A nanobody against bacterial Cu-Zn superoxide dismutase

A lone phenylalanine sits among the loops and strands that form this site on the target, bacterial Cu-Zn superoxide dismutase. The binder is a nanobody, with binding loops CDR1, CDR2 and CDR3. All structures and binding outcomes here are computed, and none has been checked by experiment.

Target: MSRIGLAGAALLIVGCAGMTAPADNTAWAELRRADGQIVGTATFTQIGSALRVLLEVQGLPPGAKGVHVHAVGTCEGPAFTSAGAHFNPDGRQHGALNHPLGPHAGDLPNITVGADGRGRLESTTELMSLGSGPSSVFDADGSAIIVHAAPDDFRTDPTGNSGARIACGVIVRK

Starting nanobody: QVQLQESGGGLVQPGGSLRLSCAASGTISNFNSMGWYRQAPGKERELVASITDEGGTNYAESVEGRFTISRDNVKNTLYLQMNSLKPEDTAMYYCRDLFSLSWGQGTQVTVSS

Here is the predicted structure of the unmutated complex.
Amino acid sequence: MSRIGLAGAALLIVGCAGMTAPADNTAWAELRRADGQIVGTATFTQIGSALRVLLEVQGLPPGAKGVHVHAVGTCEGPAFTSAGAHFNPDGRQHGALNHPLGPHAGDLPNITVGADGRGRLESTTELMSLGSGPSSVFDADGSAIIVHAAPDDFRTDPTGNSGARIACGVIVRK
Amino acid sequence: QVQLQESGGGLVQPGGSLRLSCAASGTISNFNSMGWYRQAPGKERELVASITDEGGTNYAESVEGRFTISRDNVKNTLYLQMNSLKPEDTAMYYCRDLFSLSWGQGTQVTVSS
């Protein structure tokens, strides 16, 4: 009598949820350093045509630091190069002060980190959205928010001389 | 949304001075980095001056040394002091957050030759 062993394979259904945002749109990101330590959160709130961004950080070196949304929703350390370049659906150059060639849609103001290692940035931008369309941070490959080691000069293509990527968080719907 | 209202334009002779004002209303979270732009007839808008939330300033070469951008965070107001005005400075002037897409009505500056 032959024993037939059935190996049960559990089918994990990964739903491909639509990228359609609800009417009351929110998103967030948990930012981590390359060592995996949580160093901040970002909250994104769609308010009409503007996107409100609230970034709060801790455990980072003091000083002004560049902050950008990057084109790919992947945060693989140590360099976070997996996140790709700045989110830039319109093919523009870097820098809000680089008019009319810039800015990137993913460009944001600097965050100032105090001597206690804490910082807060609250800003709005009309260059990105949580909805559908080319300015949406929820395109096919997603988006990540990244804090850089040095301040963005808001002028120099392609990165504003903002230096190394020191924290990264994948942007997800609430 | 923050609403911005430009004022202070007018007709001046060459060599004259004007001070433009940009009053903000609504939520002030958009005041991290601001700029003054101008648009002469038939030309694109150009950035003439900017000021960061940290107080750093930048100027177009054509206005450097003659124009001064400043902000008053108590009054929630952005200024452009324009000295030694030239006919080439004739334009509609606009203030805007550097990360906004919308424009106000602007304020006309006319420098008669």

Numbering runs sequentially along each chain. Each trial edits the baseline, the best nanobody so far, and is compared with it.

1. Q: What comes of changing asparagine 30 to methionine in CDR1 and phenylalanine 99 to tyrosine in CDR3?

A: The pair is expected to help, and both edits enter the baseline. Binder residue 30 loses its hydrogen bond to target Thr124. Tyr99 keeps the old ring's packing against target Ala96, Asp107, Leu108, Pro109, Thr125 and Leu127, and its backbone hydrogen bond to Glu126. These contacts do not explain the gain.

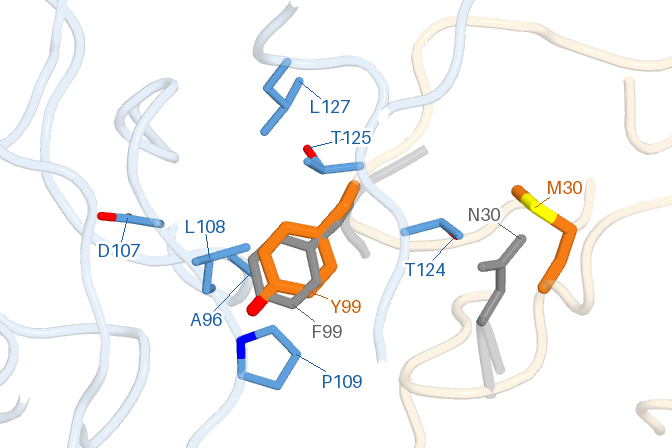
Phenylalanine 99 to tyrosine and asparagine 30 to methionine near target Pro109 and Thr124, with old side chains gray, new ones orange and target residues blue. Here and below, any dashes link polar atoms that lie close in one sampled model; the text goes by what most predictions agree on, which may be fewer bonds.

2. Q: What about asparagine 58 to glutamate in CDR2, with tyrosine 99 to phenylalanine?

A: This is expected to hurt. Binder Glu58 turns a hydrogen bond with target Arg155 into a salt bridge, Phe99 keeps the ring's contacts, and Leu98 gains packing on target Leu97. The cause is unclear, but a new charge pair evidently guarantees nothing.

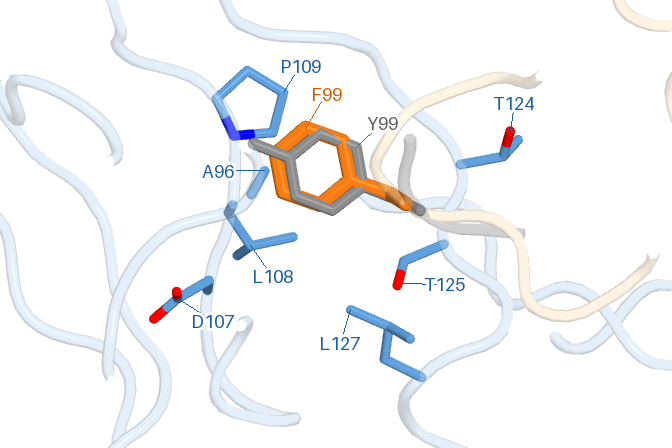
Tyrosine 99 to phenylalanine beside target Ala96, Pro109 and Leu127.

3. Q: How does CDR3 fare with tyrosine 99 to isoleucine and serine 100 to glycine?

A: Expect this to hurt badly. No reliable bound arrangement emerges. Branched isoleucine may fit poorly where the flat ring lay, and glycine lacks the hydroxyl with which binder Ser100 can hydrogen-bond to target Glu126.

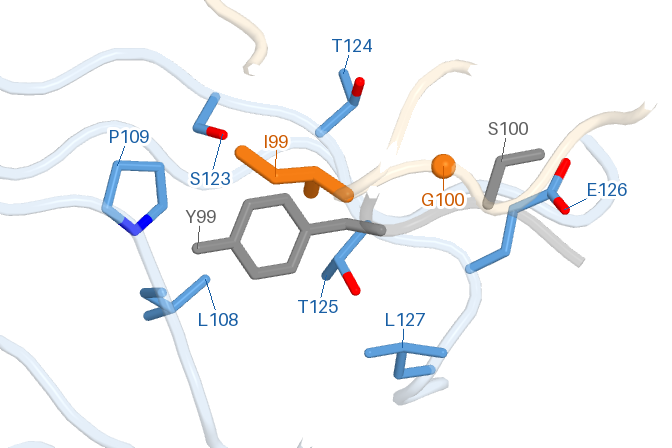
Tyrosine 99 to isoleucine and serine 100 to glycine, laid onto the baseline pose near target Pro109 and Glu126.

4. Q: What follows from serine 100 to tyrosine and leucine 101 to glycine, both in CDR3?

A: They are expected to hurt greatly, leaving the nanobody's placement uncertain. In the baseline, both positions hydrogen-bond to target Glu126, and Leu101 also rests against Glu126 and Leu127. Crowding at 100 or lost packing at 101 could be responsible.

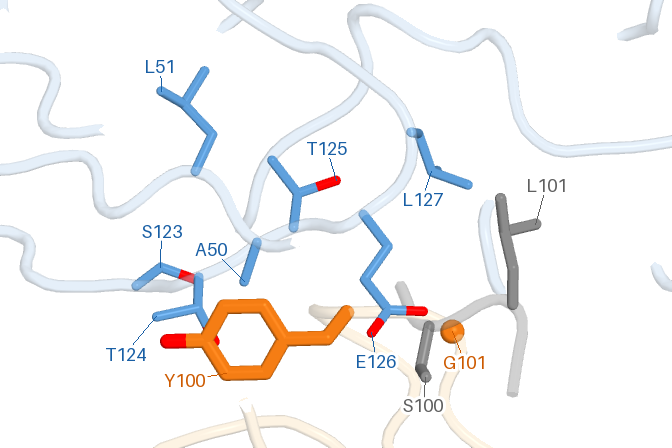
Serine 100 to tyrosine and leucine 101 to glycine, overlaid on the baseline pose by target Glu126 and Leu127.

5. Q: What happens with asparagine 58 to aspartate and tyrosine 99 to arginine?

A: The combination is expected to hurt severely. No dependable pose shows whether binder Asp58 still reaches target Arg155. Arginine puts a flexible, charged chain into the ring's largely nonpolar surroundings, a plausible but unisolated cause.

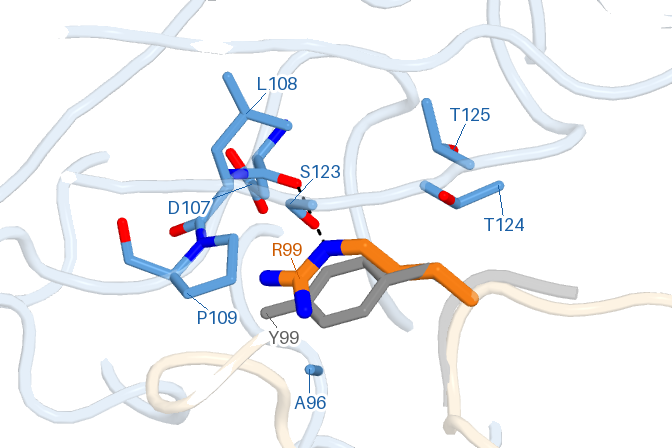
Tyrosine 99 to arginine near target Asp107, Leu108 and Pro109.

6. Q: And serine 29 to asparagine in CDR1, with tyrosine 99 to phenylalanine?

A: These edits are expected to hurt. Binder Asn29 only grazes target Glu122, where serine had no steady contact. Phe99 trades target Leu127 for Phe154, and the binder gains some packing elsewhere. Both returns to phenylalanine fare worse, which suggests a preference for tyrosine, though each comes with another edit.

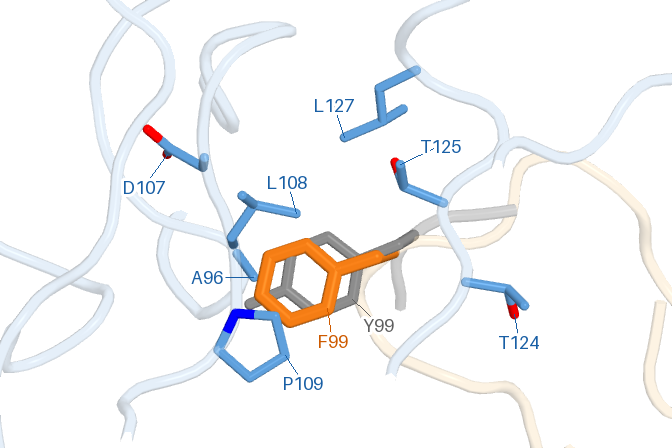
Tyrosine 99 to phenylalanine among target Ala96, Pro109 and Thr125.

7. Q: What is the effect of leucine 98 to methionine and leucine 101 to tyrosine in CDR3?

A: Together they are expected to hurt. Binder Met98 adds target Leu97 to its contact with Ala96. Tyr101 hydrogen-bonds to target Arg92 and stays against Leu127, but leucine's contacts with Glu126 disappear. Binder Tyr99 also loses Leu127, so the new contacts may come at the cost of the loop's fit.

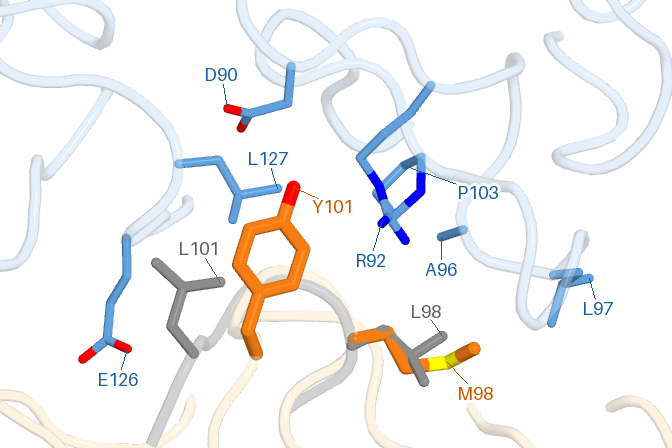
Leucine 98 to methionine and leucine 101 to tyrosine near target Arg92, Leu97 and Leu127.

8. Q: How about asparagine 58 to aspartate with tyrosine 99 to histidine?

A: Binding is expected to be hurt badly, and the model finds no convincing pose. Histidine's smaller, more polar ring may replace tyrosine poorly against target Leu108 and Pro109. Binder Asp58, also present in trial 5, could share the blame.

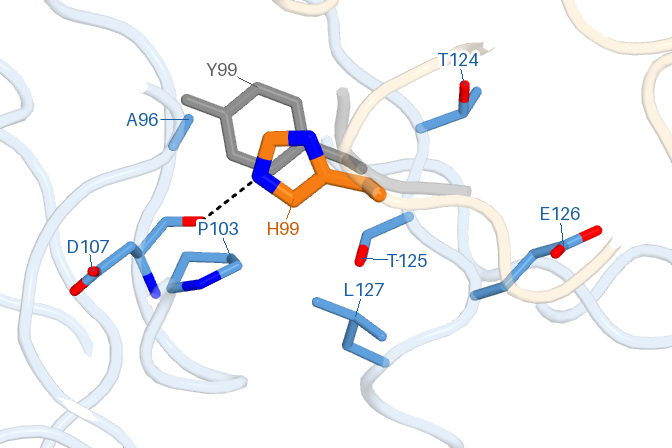
Tyrosine 99 to histidine near target Ala96, Asp107 and Leu127.

9. Q: What results from tyrosine 99 to asparagine and leucine 101 to serine?

A: This pair is expected to hurt greatly. The complex cannot be placed with confidence. Both original side chains lean on target Leu127, and their small polar replacements probably cover that nonpolar surface poorly.

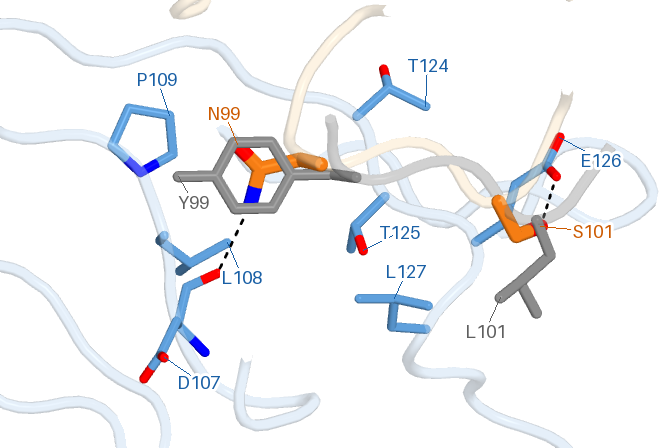
Tyrosine 99 to asparagine and leucine 101 to serine by target Pro109, Glu126 and Leu127.

10. Q: What does serine 100 to tyrosine do alone?

A: It is expected to hurt severely, and again yields no trustworthy pose. This edit alone is therefore enough to account for trial 4. A bulky ring probably cannot fit where serine hydrogen-bonds to target Glu126.

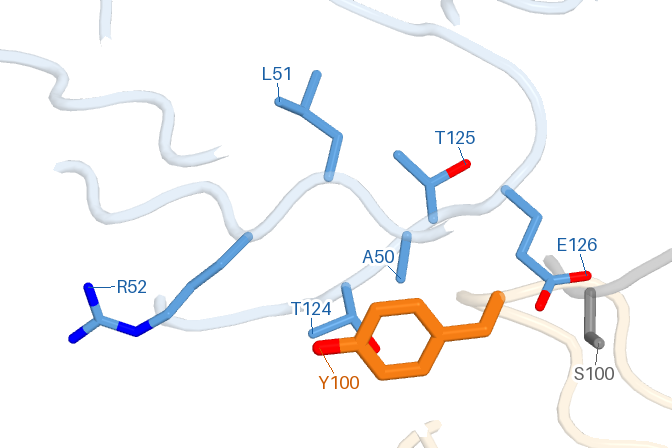
Serine 100 to tyrosine, laid onto the baseline pose near target Ala50, Thr124 and Glu126.

11. Q: How do leucine 98 to phenylalanine and serine 100 to glutamine fare?

A: They are expected to hurt. Binder Phe98 reaches target Leu97 as well as Ala96, but Gln100 merely brushes Glu126, and Tyr99 loses target Leu127. Glutamine may be too long to reproduce serine's hydrogen bond.

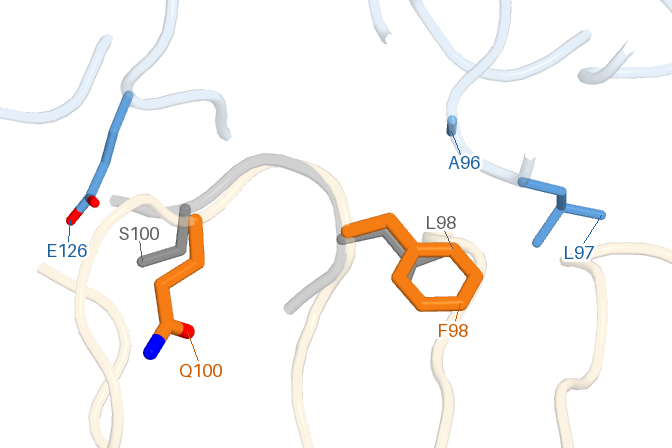
Leucine 98 to phenylalanine and serine 100 to glutamine beside target Ala96, Leu97 and Glu126.

12. Q: What comes of threonine 52 to valine in CDR2?

A: The edit is expected to help and joins the baseline. Threonine had no steady contact, whereas valine nestles against target Leu97 and Phe154. Binder Asp53 also gains a hydrogen bond to target Asn110 and packing on Phe154. Swapping a hydroxyl for a methyl likely suits this greasy patch while preserving side-chain shape.

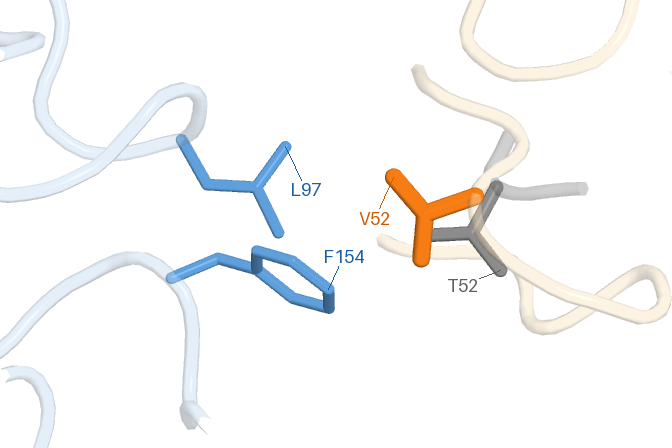
Threonine 52 to valine beside target Leu97 and Phe154.

13. Q: What about isoleucine 28 to leucine in CDR1?

A: It is expected to make little difference and is not kept. Leucine lies against target Ile47, Arg52 and Thr124, where isoleucine had no lasting contact. More contact need not mean better predicted binding.

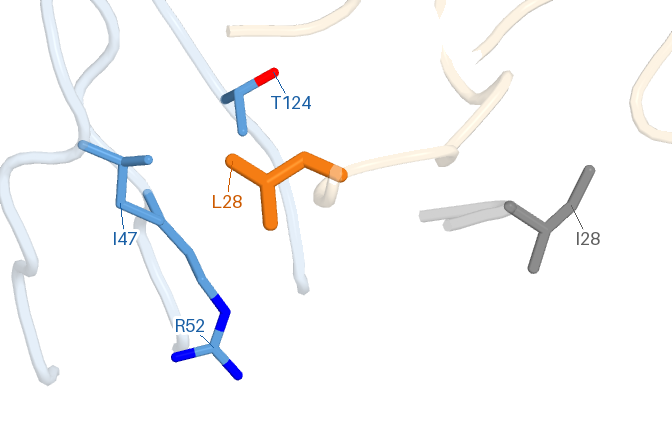
Isoleucine 28 to leucine near target Ile47, Arg52 and Thr124, with the old binder laid onto the new pose.

14. Q: What if isoleucine 28 to leucine comes with glycine 56 to leucine in CDR2?

A: This pairing is expected to help, and both edits are carried forward. Binder Leu28 touches target Thr124, while Val52 loses target Leu97. Position 56 has no steady contact before or after. Trial 13 implies that Leu56 contributes, perhaps by restricting its loop, but the contacts do not show how.

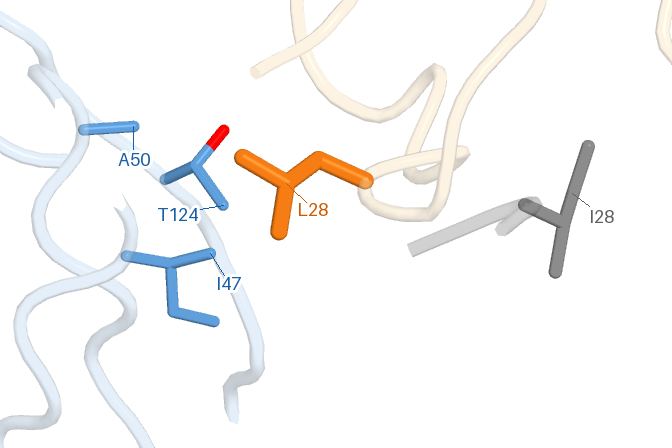
Isoleucine 28 to leucine near target Ile47, Ala50 and Thr124, with the old binder overlaid on the new pose.

15. Q: What follows from serine 100 to leucine and leucine 101 to methionine?

A: The change is expected to hurt. Binder Leu100 packs along target Thr124, Thr125 and Glu126 but gives up serine's hydrogen bond. Met101 keeps leucine's contacts, while Tyr99 loses target Leu127. The added packing apparently does not repay these losses.

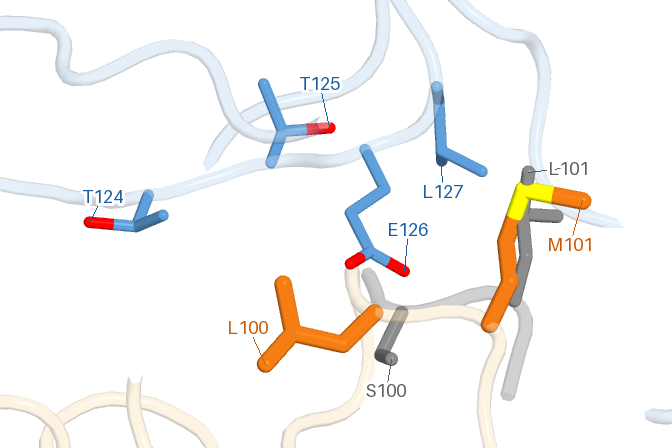
Serine 100 to leucine and leucine 101 to methionine along target Thr124, Thr125, Glu126 and Leu127.

The best design comes from trial 14 and carries Leu28, Met30, Val52, Leu56 and Tyr99. Its interface is confidently modelled, and it is predicted to bind far better than the start.

Final nanobody: QVQLQESGGGLVQPGGSLRLSCAASGTLSMFNSMGWYRQAPGKERELVASIVDEGLTNYAESVEGRFTISRDNVKNTLYLQMNSLKPEDTAMYYCRDLYSLSWGQGTQVTVSS

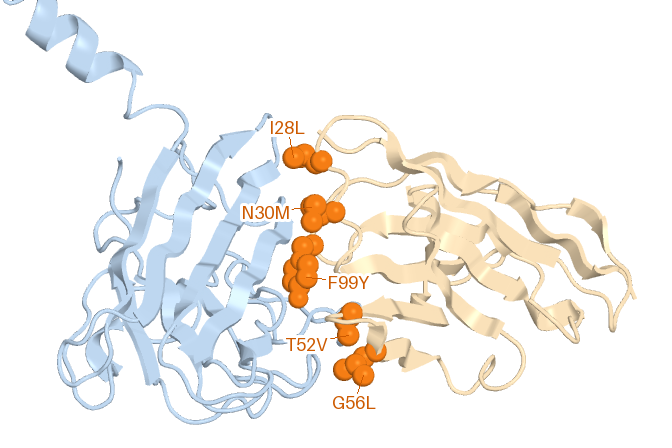
The final complex, with the target pale blue, the binder pale orange and side chains that differ from the start as orange spheres.

What does this target want from a binder? The predictions favor a CDR3 with a six-membered aromatic ring at 99, probably tyrosine, set against target Ala96, Asp107 to Pro109, Thr125 and Leu127. Beside it they favor small, hydrogen-bonding Ser100 and nonpolar Leu101, with all three bonded to target Glu126.

In CDR2, they favor nonpolar Val52 against target Phe154, Asp53 hydrogen-bonded to Asn110, and Leu56 in the company of CDR1's Leu28. In the final model, binder Met30 and Asn32 meet target Glu122, while framework Tyr37, Arg45 and Leu47 meet target His99.

The clearest thing to avoid is a bulky ring at 100. Designs with other residue types at 99, an acid at 58, or replacements at 98 or 101 also fare worse in the predictions, though always with a second edit. New contacts look like a poor trade when CDR3 loses its hold on target Glu126 and Leu127.